Mutating a minibinder against mycothiol acetyltransferase

The binder covers a stretch of mycothiol acetyltransferase where helices, strands and loops meet, and where aromatic and aliphatic side chains lie among arginines and acidic residues. All structures and effects described here come from computation, not from experiment.

The target sequence is MKVRRAVHQDIPKIAEIHVKSWQTTYQGIISQEYLDGLNIEDRKESWRRRSLEGTFVAEDADGVFGFASFGKQRDERYSTYDGELYAIYLLQQKQKSGAGIALIAKGVDYLIEKGYQKLMLWVFEQNSAKQFYQKLQPSFVVTSQFELAGENHNEIGYGWELSILNNHVQRIKSSASSNNERKK

The 64-residue starting binder is MIKLEGLFFIPDYVLADLVFYSEKFIEKNNLTVDELEEEFKKIKPRYQYQKYMKETIEVLKEQE

Co-folded model of the target and the binder:
Amino acid sequence: MKVRRAVHQDIPKIAEIHVKSWQTTYQGIISQEYLDGLNIEDRKESWRRRSLEGTFVAEDADGVFGFASFGKQRDERYSTYDGELYAIYLLQQKQKSGAGIALIAKGVDYLIEKGYQKLMLWVFEQNSAKQFYQKLQPSFVVTSQFELAGENHNEIGYGWELSILNNHVQRIKSSASSNNERKK
Amino acid sequence: MIKLEGLFFIPDYVLADLVFYSEKFIEKNNLTVDELEEEFKKIKPRYQYQKYMKETIEVLKEQE
Repeated sequence: MKVRRAVHQDIPKIAEIHVKSWQTTYQGIISQEYLDGLNIEDRKESWRRRSLEGTFVAEDADGVFGFASFGKQRDERYSTYDGELYAIYLLQQKQKSGAGIALIAKGVDYLIEKGYQKLMLWVFEQNSAKQFYQKLQPSFVVTSQFELAGENHNEIGYGWELSILNNHVQRIKSSASSNNERKK
Repeated sequence: MIKLEGLFFIPDYVLADLVFYSEKFIEKNNLTVDELEEEFKKIKPRYQYQKYMKETIEVLKEQE
């Protein structure tokens, strides 16, 4: 398994992973009608209009199976957080591979190289991925509310200092590599 | 097609995505940009998207 910067040729696979992951991640949270209407061709075109700066892919012998996208933090309420993880998704059958940690490690290295100091992300309260982020020991946690189709929803913001998050992520990667070597 | 409310629910869009899907929405529904702006007032989006709703309208008006 390898993590690398995304290139333009990755867009068809990124778009496919993005739509498929939304359909599995938000099942039971967002209306099924909305999820069934998601269109991979539209997602490809949307990706073509945006920069791939801060976007990374995970790949193995079967090809690209995951991606993550990082950039400037968008919520003016939390302007001391200068960086953001916009999205991270893996194909469901690849989620045990340590690729999520590897993608975060790559993006954290990128943000540090660009001079960012803090990272924030948002996750729906009902999304089980919040357990993954809690294990990374965020130093800042906030809840925000929004309305969709007349219903109130909660999302959780998690924040880190990048140097501290980098230490956590590197320890997790080092521990996983040692275990794999002992099993062989 | 993405329904309008879904556009501001998805957690990982950047401004370029919101502009793109807004274009698709007005084309599908035969709306003007002014009519889209009125539809935006009916939505209570995620906070980080409130600024993007205004910026999306500005970009679309400049393209007219």

Each design is compared with the incumbent, the best design so far, which is initially this starting binder.

The first design, D12->L, scores far below the incumbent. In a binder loop, D12 hydrogen-bonds to the target's H18, W22 and Y89. Leucine has a similar size but no polar tip to make those bonds. It is left with a backbone hydrogen bond to target R74, and the binder shifts, suggesting that the aspartate helps hold it in place.

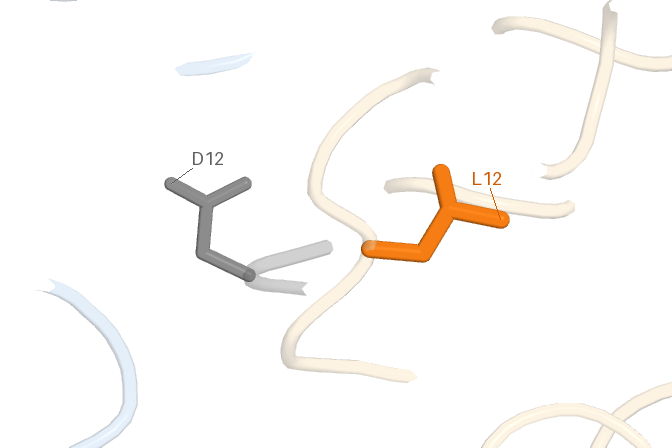
D12->L, with the old binder laid onto the new pose, the old side chain gray and the new orange; target residues, blue in these close-ups, are too distant to appear here. In every panel, a dashed line is a polar contact in that particular model; some don't hold up in repeat predictions, and the text doesn't count them.

Y21->F, in the binder's second helix, is predicted to weaken binding. Tyrosine rests against target S46, while phenylalanine touches D42 and R43 as well. The extra contacts do not explain the decline, though a hydroxyl may suit such polar surroundings better than a bare ring.

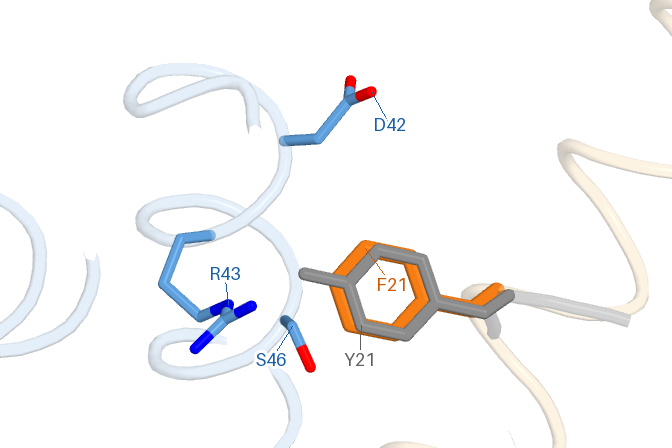
Y21->F beside target D42, R43 and S46.

The loop mutations K44->L/R46->Q together score below the incumbent. Leucine only grazes target E147, which the lysine lay against, and glutamine gives up the arginine's contact with target F146 and salt bridge to E155. Removing positive charge near these glutamates is a plausible cost, but the blame cannot be divided.

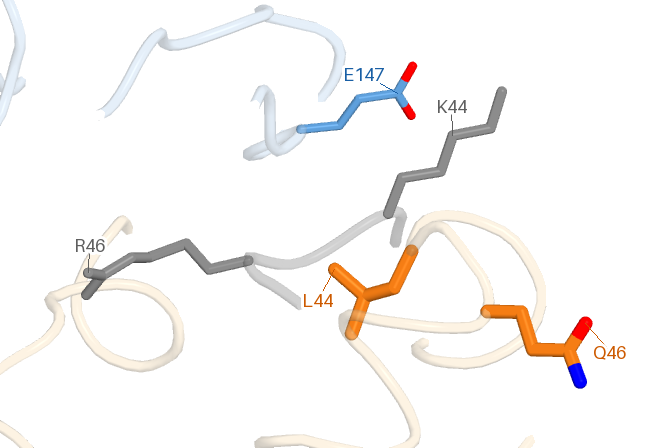
K44->L/R46->Q near target E147, with the old binder laid onto the new pose.

With L7->K in the first helix, predicted binding weakens sharply. The leucine hardly reaches target Y34 and the lysine finds no lasting partner, so direct contacts explain little. The binder shifts and loses contacts with target F146 and W22, perhaps because L7 supports the binder's own fold.

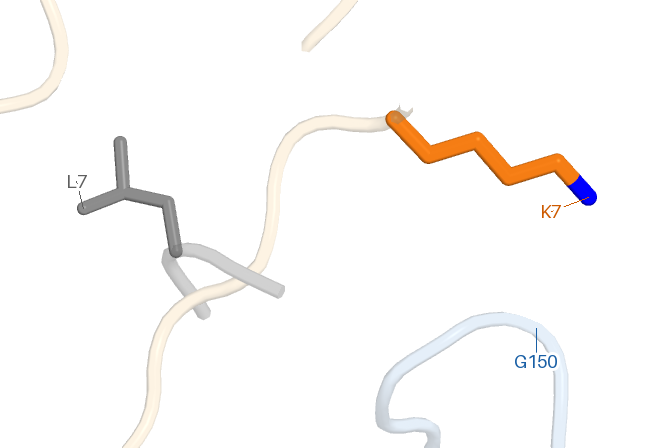
L7->K near target G150, with the old binder laid onto the new pose.

Y21->R/Y49->D scores far below the incumbent. Binder position 21 trades its contact with target S46 for a positive charge close to R43, where repulsion is likely. In the fourth helix, aspartate loses the tyrosine's faint touch on target R74. Either mutation could contribute.

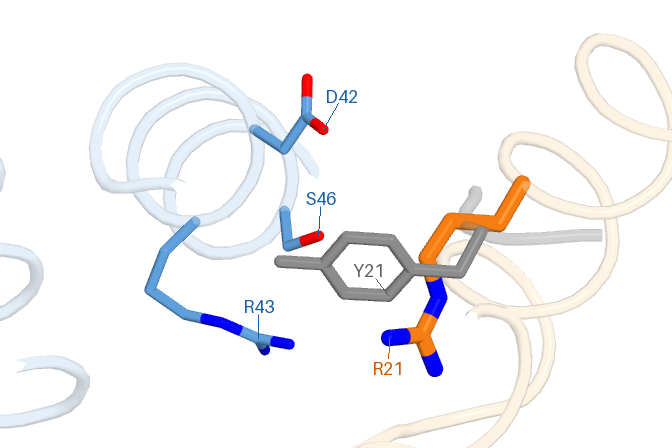
Y21->R, one of the pair, beside target D42, R43 and S46.

R46->K is predicted to strengthen binding and becomes the incumbent. Lysine keeps the contact with target F146 and the salt bridge to E155, and now also lies against that glutamate. Binder Q48 gains a hydrogen bond to E155 too. The slimmer cation may leave room for both side chains to engage it.

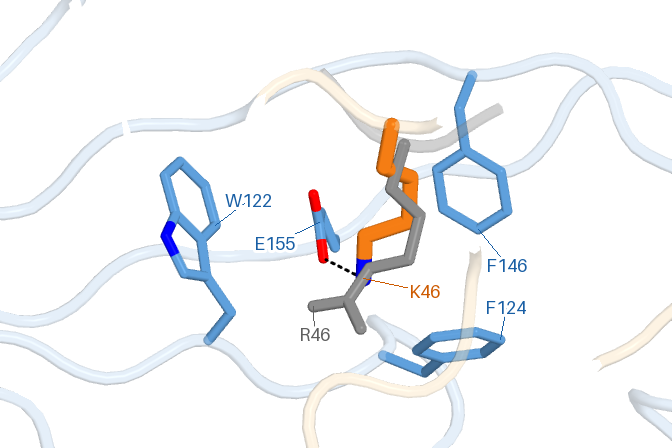
R46->K among target W122, F124, F146 and E155.

V14->N/Y47->G falls far below the new incumbent. Binder V14 had nestled against target R50 and Y86, and Y47 against R77. The mutant cannot be placed on the target with confidence, so its contacts are unknown. Losing nonpolar surface at either site, or loosening the fourth helix with glycine, could be responsible.

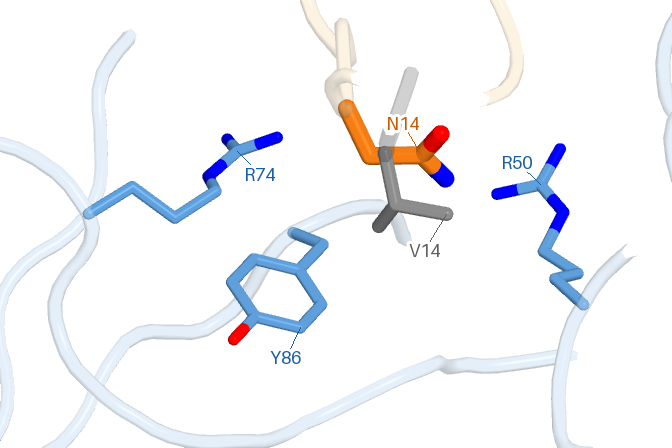
V14->N, one of the pair, with target R50, R74 and Y86.

G6->M/F9->I, both in the first helix, scores above the incumbent and replaces it, with K46 retained. Glycine scarcely reaches target Y34, whereas methionine extends across I30, Y34 and L148. Isoleucine preserves the phenylalanine's contacts with target F146 and L148, and binder E5 gains a hydrogen bond to the backbone of target A149. Fuller coverage of this hydrophobic patch is a likely reason, although the gain belongs to the pair.

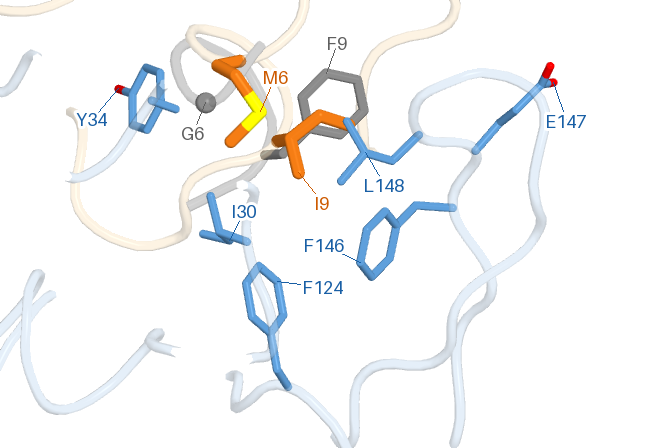
G6->M/F9->I with target I30, Y34, F124, F146, E147 and L148.

For Q48->R, in the fourth helix, the prediction is weaker binding. Glutamine fits against target R74, D75 and W122 while hydrogen-bonding to E155. Arginine keeps those neighbours and makes a salt bridge with E155, but brings its charge close to R74. That repulsion may outweigh the new attraction.

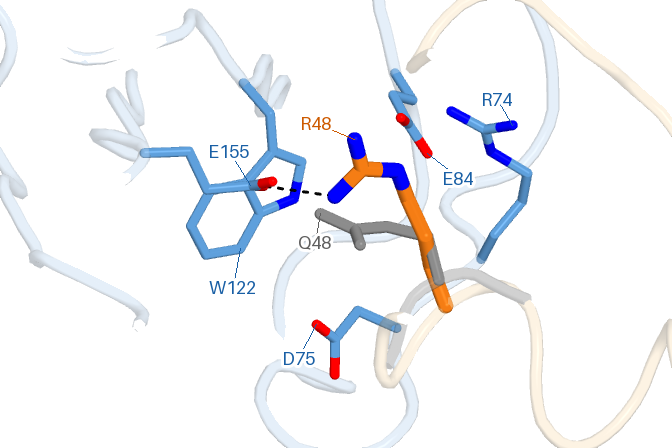
Q48->R among target R74, D75, E84, W122 and E155.

Q48->V also scores below the incumbent. Valine still touches target R74 and D75 but loses W122 and the hydrogen bond to E155. Together, the two substitutions suggest that this position needs reach and polarity without a positive charge.

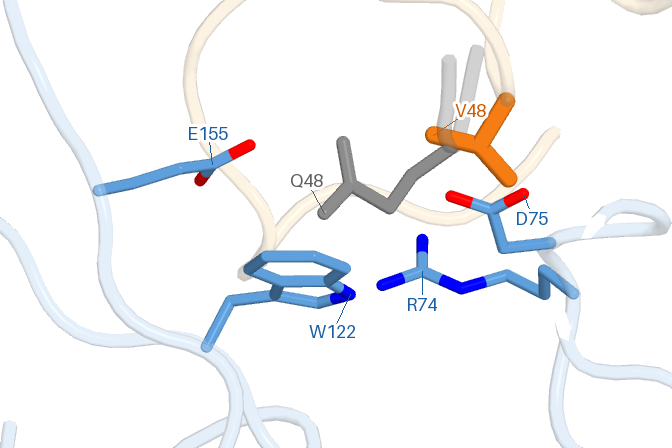
Q48->V with target R74, D75, W122 and E155.

Next door, Y47->L is predicted to weaken binding. Both side chains lie against target R77, but binder Q48 loses its contacts with target R74 and W122. New interactions, including a salt bridge from binder K51 to target E76, apparently do not compensate. The ring may help seat this helix.

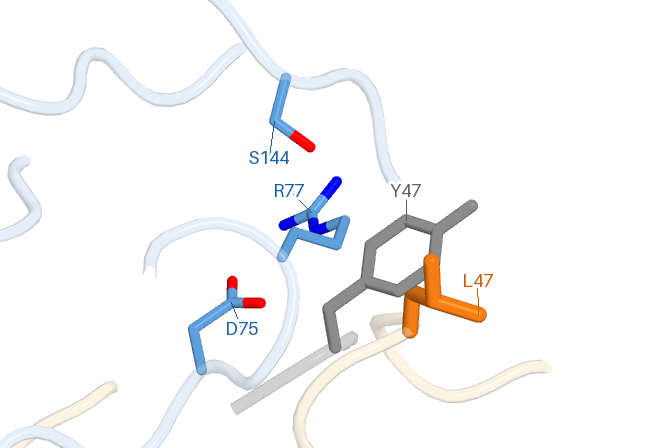
Y47->L near target D75, R77 and S144.

I9->D/K44->Q scores far below the incumbent. Aspartate abandons the isoleucine's contacts with target F146 and L148 and merely brushes R50, with the binder in a different pose. Glutamine loses the lysine's marginal contact with target E147. A charge facing the hydrophobic patch seems the likelier problem, but neither mutation is tested alone.

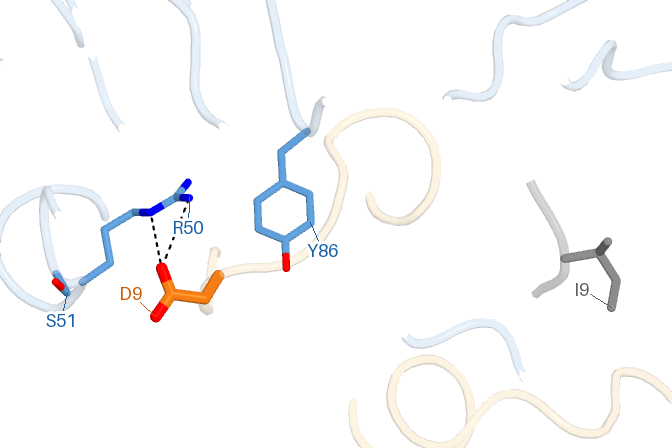
I9->D, one of the pair, near target R50, S51 and Y86, with the old binder laid onto the new pose.

A large loss of predicted binding follows I9->M/D12->I. Methionine keeps target F146 but not L148. Isoleucine at binder position 12 meets target H18, W47, F67, S69, Y86 and A87, yet cannot make the aspartate's side-chain hydrogen bonds. This echoes the leucine result, though methionine may share the cost.

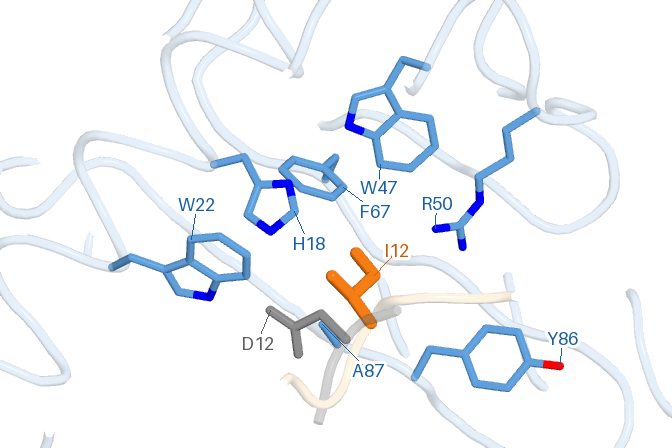
D12->I, one of the pair, among target H18, W22, W47, R50, F67, Y86 and A87.

D12->W/K46->R lands far below the incumbent. Tryptophan makes broad contact and keeps a hydrogen bond to target Y89, but loses those to H18 and W22. Arginine retains the salt bridge to target E155 while undoing the earlier gain from lysine. Both probably matter, and again bulk seems a poor substitute for the aspartate's bonds.

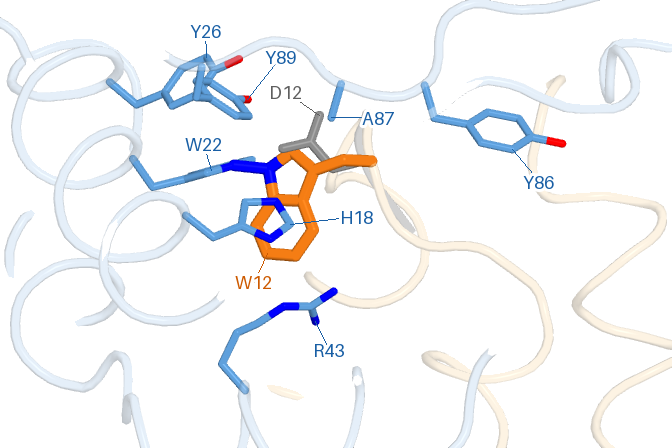
D12->W, one of the pair, among target H18, W22, Y26, R43, Y86, A87 and Y89.

I9->F/I10->F scores about level with the incumbent, which stays. At binder position 9, phenylalanine meets target F146 and L148 just as isoleucine does. In the following loop, F10 reaches beyond target W22 to Y26, I30 and F124. Meanwhile binder Y13 loses contact with target R43, and binder Q48 with target W122, so gains and losses may cancel.

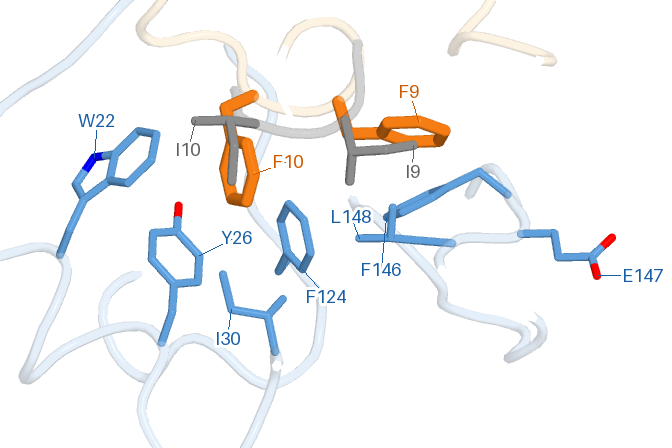
I9->F/I10->F with target W22, Y26, I30, F124, F146, E147 and L148.

The best design overall carries G6->M/F9->I/R46->K. It scores far above the starting binder, and its interface is predicted with confidence.

Its sequence is MIKLEMLFIIPDYVLADLVFYSEKFIEKNNLTVDELEEEFKKIKPKYQYQKYMKETIEVLKEQE

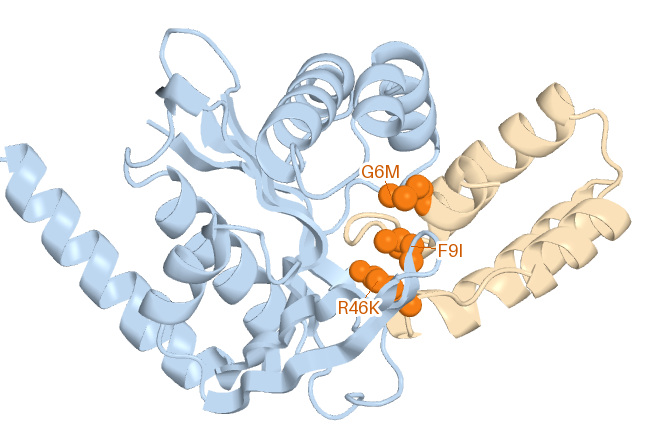
The final complex, with the target pale blue, the binder pale orange and side chains that differ from the start as orange spheres.

For this target, the predictions favor an aspartate at binder position 12, hydrogen-bonded to target H18, W22 and Y89; every design with a hydrophobic replacement scores far lower. Around it, they favor nonpolar coverage, with binder M6 and isoleucine or phenylalanine at 9 and 10 spanning the target's W22, I30, Y34, F146 and L148. Near target E155, they prefer lysine at binder position 46 and glutamine at 48. Binder Y21, Y47 and L7 are best kept, and probably V14. The second helix also supplies salt bridges from D17, E23 and K24 to target R43 and R50, R49, and D42 respectively, although no mutation tests them. The predictions argue against charge at binder positions 7 and 9, against arginine close to target R43 or R74, and against trading well-placed hydrogen bonds for more contact alone.